The binder covers a patch of a pyridoxamine 5'-phosphate oxidase N-terminal domain-containing protein where a helix lies beside several strands and loops. Acidic side chains are spread across this surface, among glutamines and nonpolar residues.

Target sequence: MSTIPEKFADLFTVQKKAFAYLALVKKDGTPQVTPVWFDFDGMHIIINTARGRVKDKILHKHPKIALAIQDPDNAYRYIQVRGKVIAETEVGGYEMICQLNQKYHGNLNYPKRPEVRVTYEILPEHFSTMG

Starting sequence of the 82-residue minibinder: SLYARELRRAIRLAKKQFPDAKFTKAVDAIAKKYGLGEPYVPKAKMIKIAEEVIKEIKKMGNNQESQVNIKMLEILIKALEK

Predicted complex (target, then binder):
Amino acid sequence: MSTIPEKFADLFTVQKKAFAYLALVKKDGTPQVTPVWFDFDGMHIIINTARGRVKDKILHKHPKIALAIQDPDNAYRYIQVRGKVIAETEVGGYEMICQLNQKYHGNLNYPKRPEVRVTYEILPEHFSTMG
Amino acid sequence: SLYARELRRAIRLAKKQFPDAKFTKAVDAIAKKYGLGEPYVPKAKMIKIAEEVIKEIKKMGNNQESQVNIKMLEILIKALEK
């Protein structure tokens, strides 16, 4: 099992509030990179999105992904994660984005919208670091 | 097992939310008692795990954090009962 390099474990914490820059590849091979909220449950990287968004469509169909997580306090320190989507679920999806809102905004009050929230679990497979 | 992955995730997140040694020990004991680490977990055992973990979360206080973690587990129980 790949584990987070200890020197960079802080980047996965609530205290750092780091964004993940999610790299995806569309069906036609076109790359996309977007910032996302993430959490880490001790085993898997957790991303949440709305069903039907571009991220959801790609993650659902193309499970190989990469993430860059940069230290918000040191631009020259980051960890790149390569991994794969191993699970997705709509169950508890709204509660999950509330927990992410707490990480980044300090409260659980995420607006309830007429949308279905989907949680993706990503298994880290490889790490590359700087700093 | 259907929803076993989601139950394991909810438990890991609860332990992260309440980084208290007594809570972690109690939750780990519940998971071990009902075989949550096994490849297959019967639906009835998963419901029992979720119910007992809810009881432990309630001991951590009646706050927003407890309520969201309890709600996550209640949703899993309802899904398992279908």

Helix 1 of the binder crosses the target strands bearing Ile46, Thr89 and Glu121 and reaches the loop containing Asp39 and Asp41. Helix 4 follows the target helix from Glu95 to Gln102 and meets the loop at Leu108 and Asn109. All structures and outcomes here are computed predictions, untested by experiment. Each variant is built on and compared with the best design so far, called the reference.

## Variant 1

The binder with arginine 9 changed to tyrosine is predicted to underperform the reference. The arginine rests against target Ile46 and forms a salt bridge with Glu121. A neutral ring cannot supply that charge pairing, which may explain the loss, but the variant cannot be placed reliably on the target. Arginine stays.

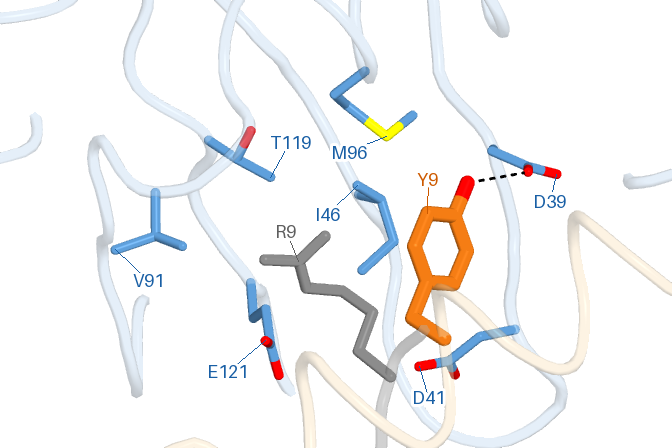
Arginine 9 (gray) to tyrosine (orange), with target residues including Ile46 and Glu121 in blue. In every panel, a dashed line is a polar contact in that particular model; the description keeps to bonds found in a majority of the models.

## Variant 2

Relative to the reference, changing glutamine 17 to asparagine makes the modelled interaction stronger. The glutamine only grazes target Gln102, whereas the asparagine hydrogen-bonds to target Gln99, which binder Leu13 now also touches. Shortening the side chain by one carbon apparently positions the amide better. This variant becomes the reference.

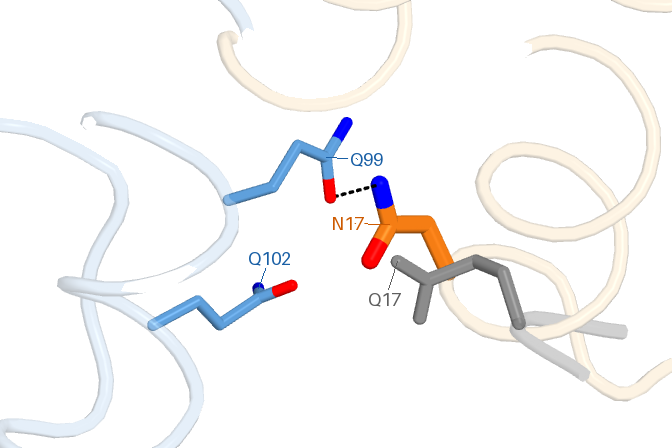
Glutamine 17 to asparagine, beside target Gln99 and Gln102.

## Variant 3

When isoleucine 75 changes to serine, predicted affinity moves sharply upward. The isoleucine lies against target Gly92, while the serine merely skims Val91, Gly92 and Glu95. Elsewhere, binder Met72 gains contact with target Met96, and binder Ala79 with target Val91. Removing bulk may let helix 4 settle more closely against the surface. Serine is carried forward.

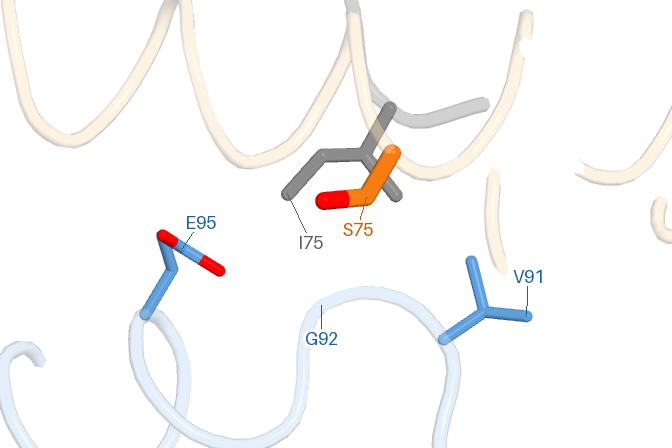
Isoleucine 75 to serine, with target Val91, Gly92 and Glu95.

## Variant 4

Modelling suggests that changing valine 68 to arginine greatly hinders recognition of the target. The valine fits against target Glu95 and Leu108. No dependable arrangement emerges for the variant, possibly because a long, charged side chain is hard to accommodate there, even with a glutamate nearby. Valine is retained.

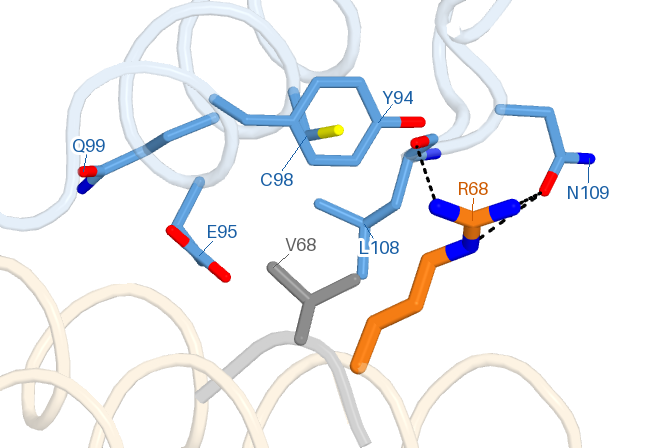
Valine 68 to arginine, near target Glu95, Gln99 and Leu108.

## Variant 5

The binder bearing the change of arginine 12 to leucine falls short of the reference in the predictions. Both side chains touch target Asp41, but only arginine forms a salt bridge with Asp39. This acidic loop seems to prefer a positive partner to a purely nonpolar one, and the reference stands.

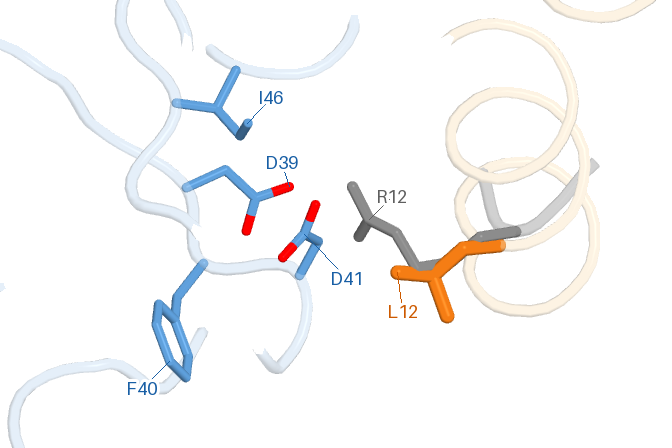
Arginine 12 to leucine, beside target Asp39, Phe40 and Asp41.

## Variant 6

Changing methionine 72 to leucine makes the computed interaction much weaker than that of the reference. Methionine contacts target Glu95 and Met96, while the branched leucine contacts Gly92 and Glu95. Farther away, binder Leu13 parts from target Gln99, binder Gln64 loses its hydrogen bond to target Asn109, and binder Arg12 moves its salt bridge from target Asp39 to Asp41. The cost may come from this wider shift in seating. Leucine is not adopted.

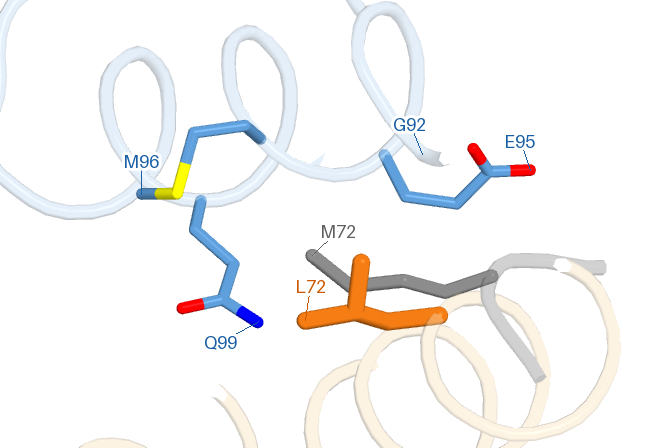
Methionine 72 to leucine, with target Gly92, Glu95 and Met96.

## Variant 7

With glutamate 6 changed to histidine, expected affinity drops steeply. Histidine preserves both the packing and the hydrogen bond with target Thr89, so the local contacts do not explain the result. As in the previous variant, binder Arg12 trades target Asp39 for Asp41 and binder Leu13 leaves target Gln99, which may signal a less favorable placement of helix 1. The reference is unchanged.

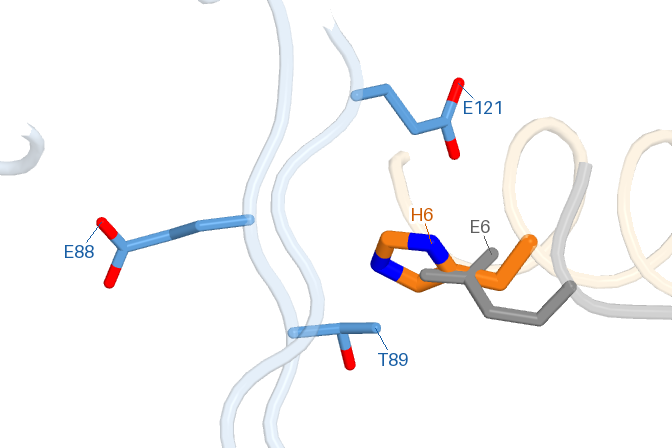
Glutamate 6 to histidine, near target Glu88, Thr89 and Glu121.

## Variant 8

The predictions suggest that changing lysine 16 to arginine enhances recognition. In the reference, the lysine scarcely reaches target Val14 and Asp39. Arginine lies against Val14 and forms a salt bridge with Asp39, plausibly because its longer side chain and broad charged tip span the gap. Arg16 joins the reference.

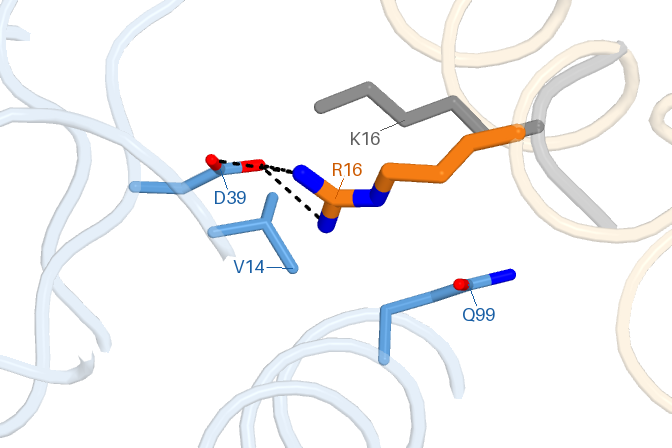
Lysine 16 to arginine, with target Val14, Asp39 and Gln99.

## Variant 9

The binder with leucine 13 changed to lysine is predicted to perform far below the reference. Leucine nestles against target Met96 and Gln99, whereas the variant's position is too uncertain to assign contacts. Burying a charge beside the methionine would probably cost favorable interactions with water. Leucine stays.

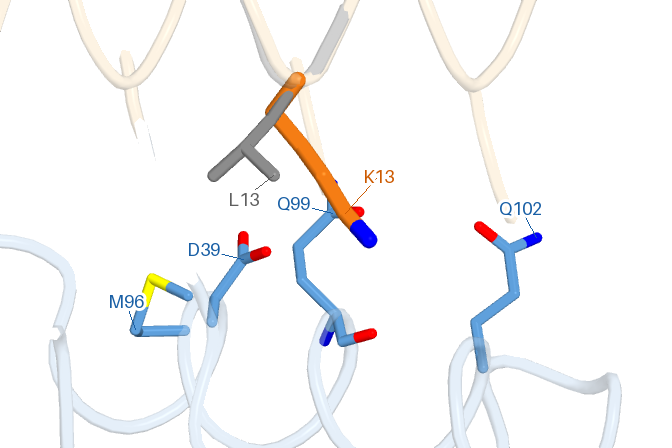
Leucine 13 to lysine, overlaid on the earlier design's pose, near target Met96 and Gln99.

## Variant 10

Relative to the reference, changing serine 75 to threonine makes the modelled interaction neither stronger nor weaker. Where serine makes only glancing contact, threonine hydrogen-bonds to the backbone of target Gly92, and binder Tyr3 regains contact with target Val91. These additions bring no clear benefit, suggesting that either small polar residue suits the site. Serine is kept.

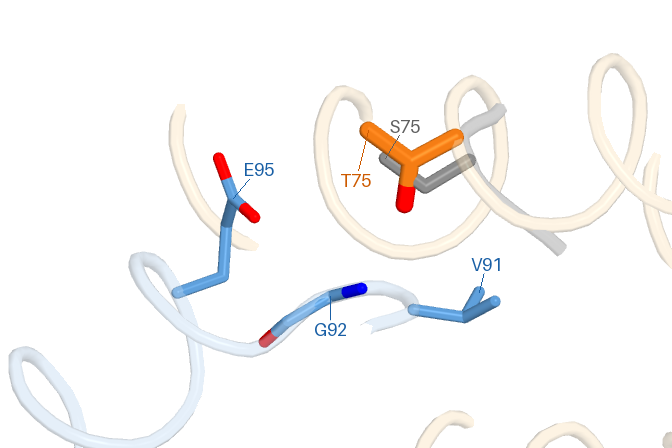
Serine 75 to threonine, beside target Val91, Gly92 and Glu95.

## Variant 11

Under the paired changes of glutamate 6 to glutamine and methionine 72 to histidine, predicted affinity rises. Binder Gln6 still touches target Thr89 but gives up the hydrogen bond. Binder His72 keeps contact with target Glu95 and exchanges Met96 for Gly92. Leucine made the same exchange and fared badly, so these partners alone do not explain the gain. Removing a negative charge near an acidic surface may help, but neither change is tested alone. Both are carried forward.

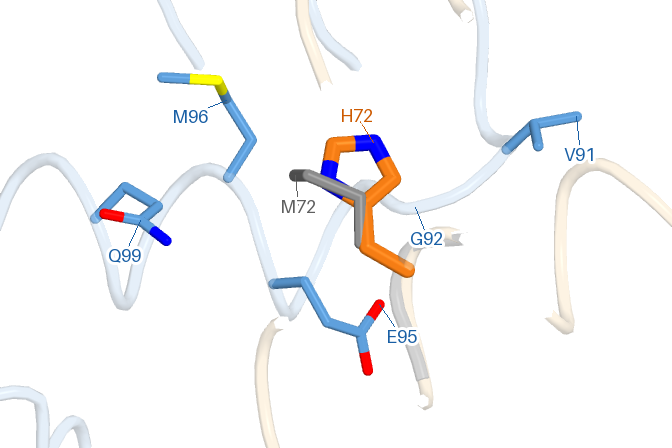
Methionine 72 to histidine, with target Gly92, Glu95 and Met96.

## Variant 12

Modelling indicates that changing glutamine 64 to lysine has little effect on recognition. Lysine maintains contact with target Leu108 and replaces the hydrogen bond to Asn109 with simple packing, while binder Val68 picks up target Cys98. The hydrogen bond appears dispensable, or its loss is offset. The reference keeps glutamine.

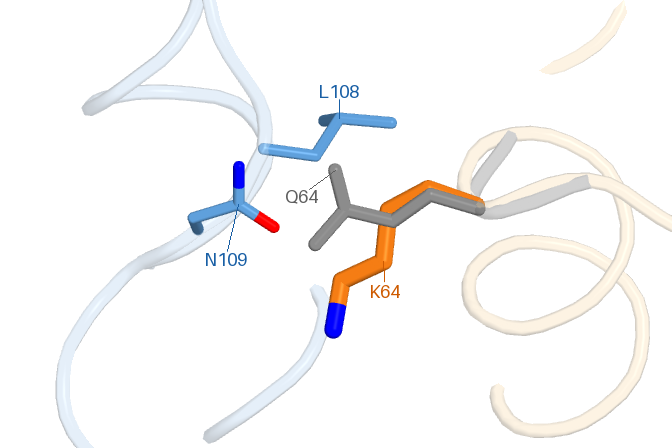
Glutamine 64 to lysine, beside target Leu108 and Asn109.

## Variant 13

The binder with lysine 71 changed to glutamate performs like the reference in the predictions. Both side chains lie against target Glu95, although glutamate brings like charges close together. Lysine has no salt bridge to lose here, and surrounding water may soften the repulsion. The change is not kept.

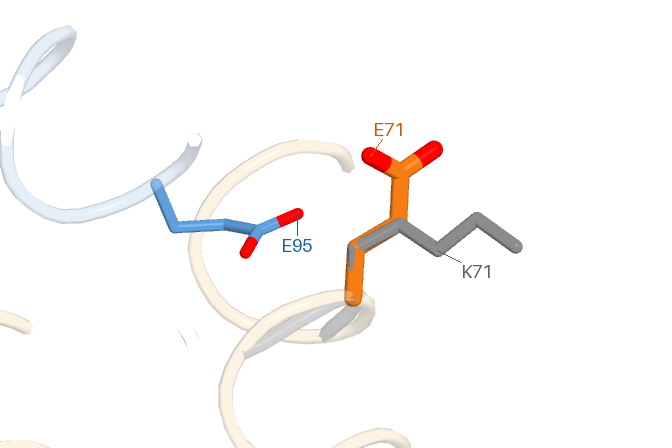
Lysine 71 to glutamate, next to target Glu95.

## Variant 14

Compared with the reference, changing asparagine 17 to phenylalanine weakens the computed interaction. Asparagine now hydrogen-bonds to target Gln99 and Gln102. The ring touches both, along with Leu108, but cannot reproduce those bonds. Although binder Val68 and His72 gain contacts with target Gln99, these seem not to compensate for a well-placed amide. Asparagine remains.

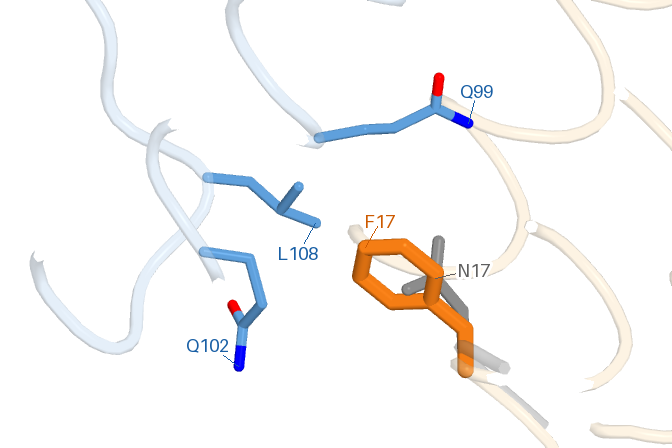
Asparagine 17 to phenylalanine, with target Gln99, Gln102 and Leu108.

## Variant 15

When valine 68 changes to glutamate and lysine 71 to tyrosine, expected affinity falls sharply. Both original residues touch target Glu95, and the valine also meets Leu108. The variant has no reliably predicted placement. A charge at position 68 is a plausible cause, given the earlier arginine result, but the tyrosine's share cannot be separated. Neither change is retained.

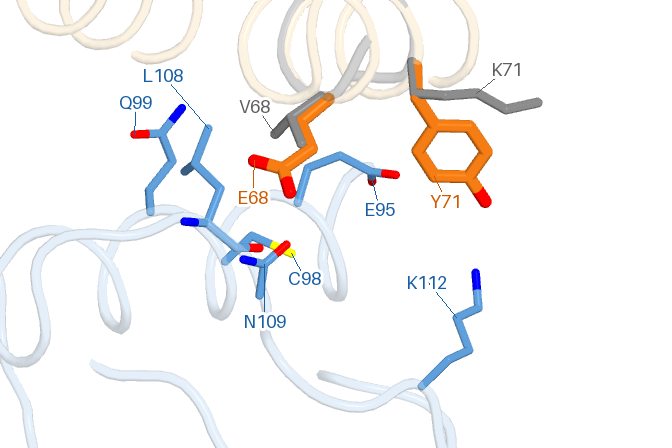
Valine 68 to glutamate and lysine 71 to tyrosine, overlaid on the earlier design's pose, near target Glu95 and Leu108.

## Variant 16

The predictions suggest that changing arginine 9 to phenylalanine hinders recognition. The ring keeps contact with target Ile46 and adds Asp39, Asp41 and Met96, but the salt bridge to Glu121 disappears. Binder Arg12 also loses its bridge to target Asp39. Together with the tyrosine result, this implies that charge pairing matters more here than aromatic packing. Arginine stays.

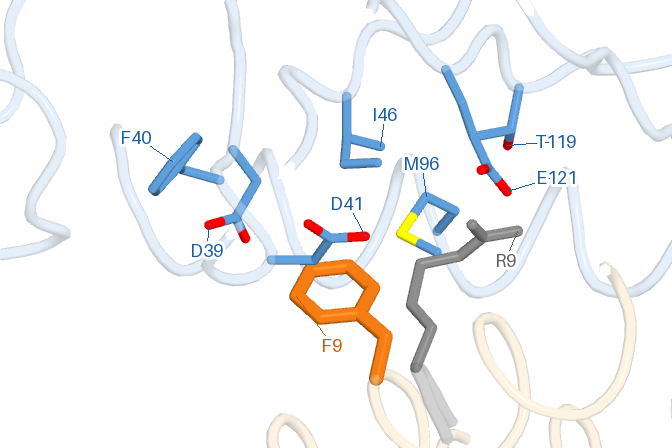
Arginine 9 to phenylalanine, among target Asp39, Asp41, Ile46, Met96 and Glu121.

## Variant 17

The binder with arginine 5 changed to isoleucine is predicted to trail the reference. Arginine forms a salt bridge with target Glu121, which the shorter, uncharged isoleucine hardly reaches. Losing that attraction is the likely cause, and the reference stands.

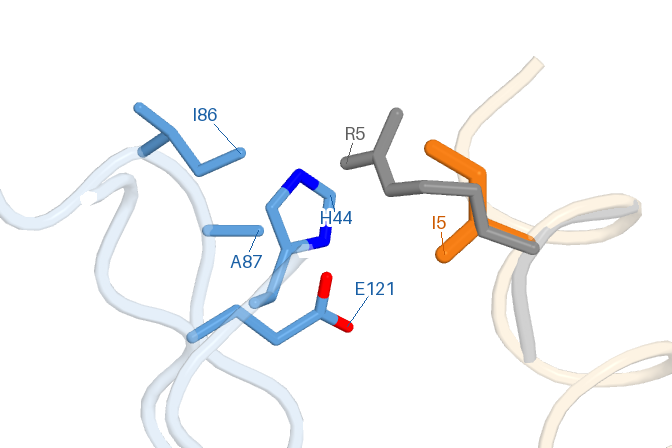
Arginine 5 to isoleucine, near target Ile86, Ala87 and Glu121.

## Variant 18

Changing glutamine 64 to lysine and glutamate 65 to lysine leaves the modelled interaction about as strong as in the reference. Both positions still touch target Leu108, and binder Lys64 again meets target Asn109 without a hydrogen bond. Neither lysine forms a salt bridge, which may be why the extra positive charge earns nothing. The pair is not adopted.

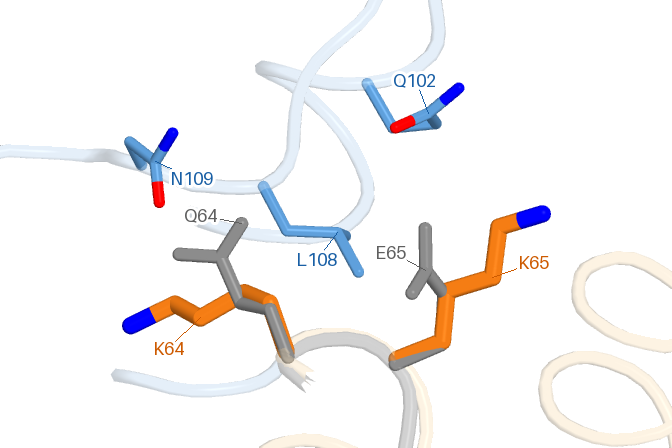
Glutamine 64 to lysine and glutamate 65 to lysine, with target Gln102, Leu108 and Asn109.

## The resulting design

Variant 11 is the best of the series, with a confidently modelled interface and far better predicted binding than the start. It carries glutamate 6 to glutamine, lysine 16 to arginine, glutamine 17 to asparagine, methionine 72 to histidine and isoleucine 75 to serine.

Final sequence: SLYARQLRRAIRLAKRNFPDAKFTKAVDAIAKKYGLGEPYVPKAKMIKIAEEVIKEIKKMGNNQESQVNIKHLESLIKALEK

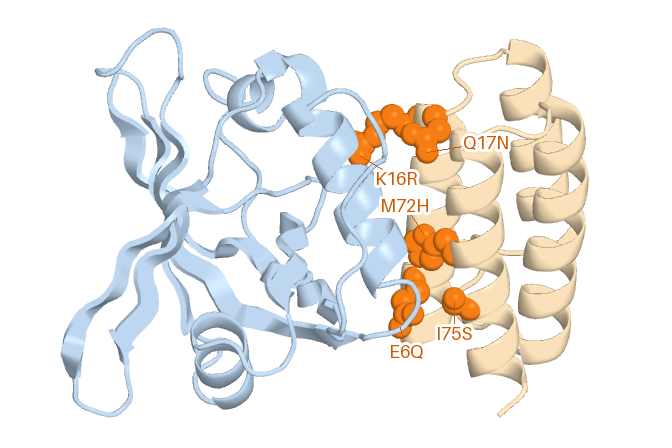
The final complex, with the target pale blue, the binder pale orange and side chains that differ from the start as orange spheres.

## What the target wants from a binder

On helix 1, the predictions favor arginines that reach acidic partners: binder positions 5 and 9 pair with target Glu121, and positions 12 and 16 with target Asp39. The nonpolar or aromatic replacements tried at 5, 9 and 12 all fare worse. Beside this charged row, position 13 favors leucine over lysine against target Met96, and position 17 favors a short amide that hydrogen-bonds to target Gln99 and Gln102.

On helix 4, the predictions favor a compact nonpolar residue at 68, against target Glu95 and Leu108, and a small polar one at 75, opposite target Gly92. Positions 64, 65 and 71 tolerate the charge changes tried. Histidine at 72 and glutamine at 6 are supported only as a pair, and both sites are sensitive, since leucine at 72 and histidine at 6 each carry a large predicted cost. The other main things to avoid appear to be charge at 13 or 68 and nonpolar bulk at 75.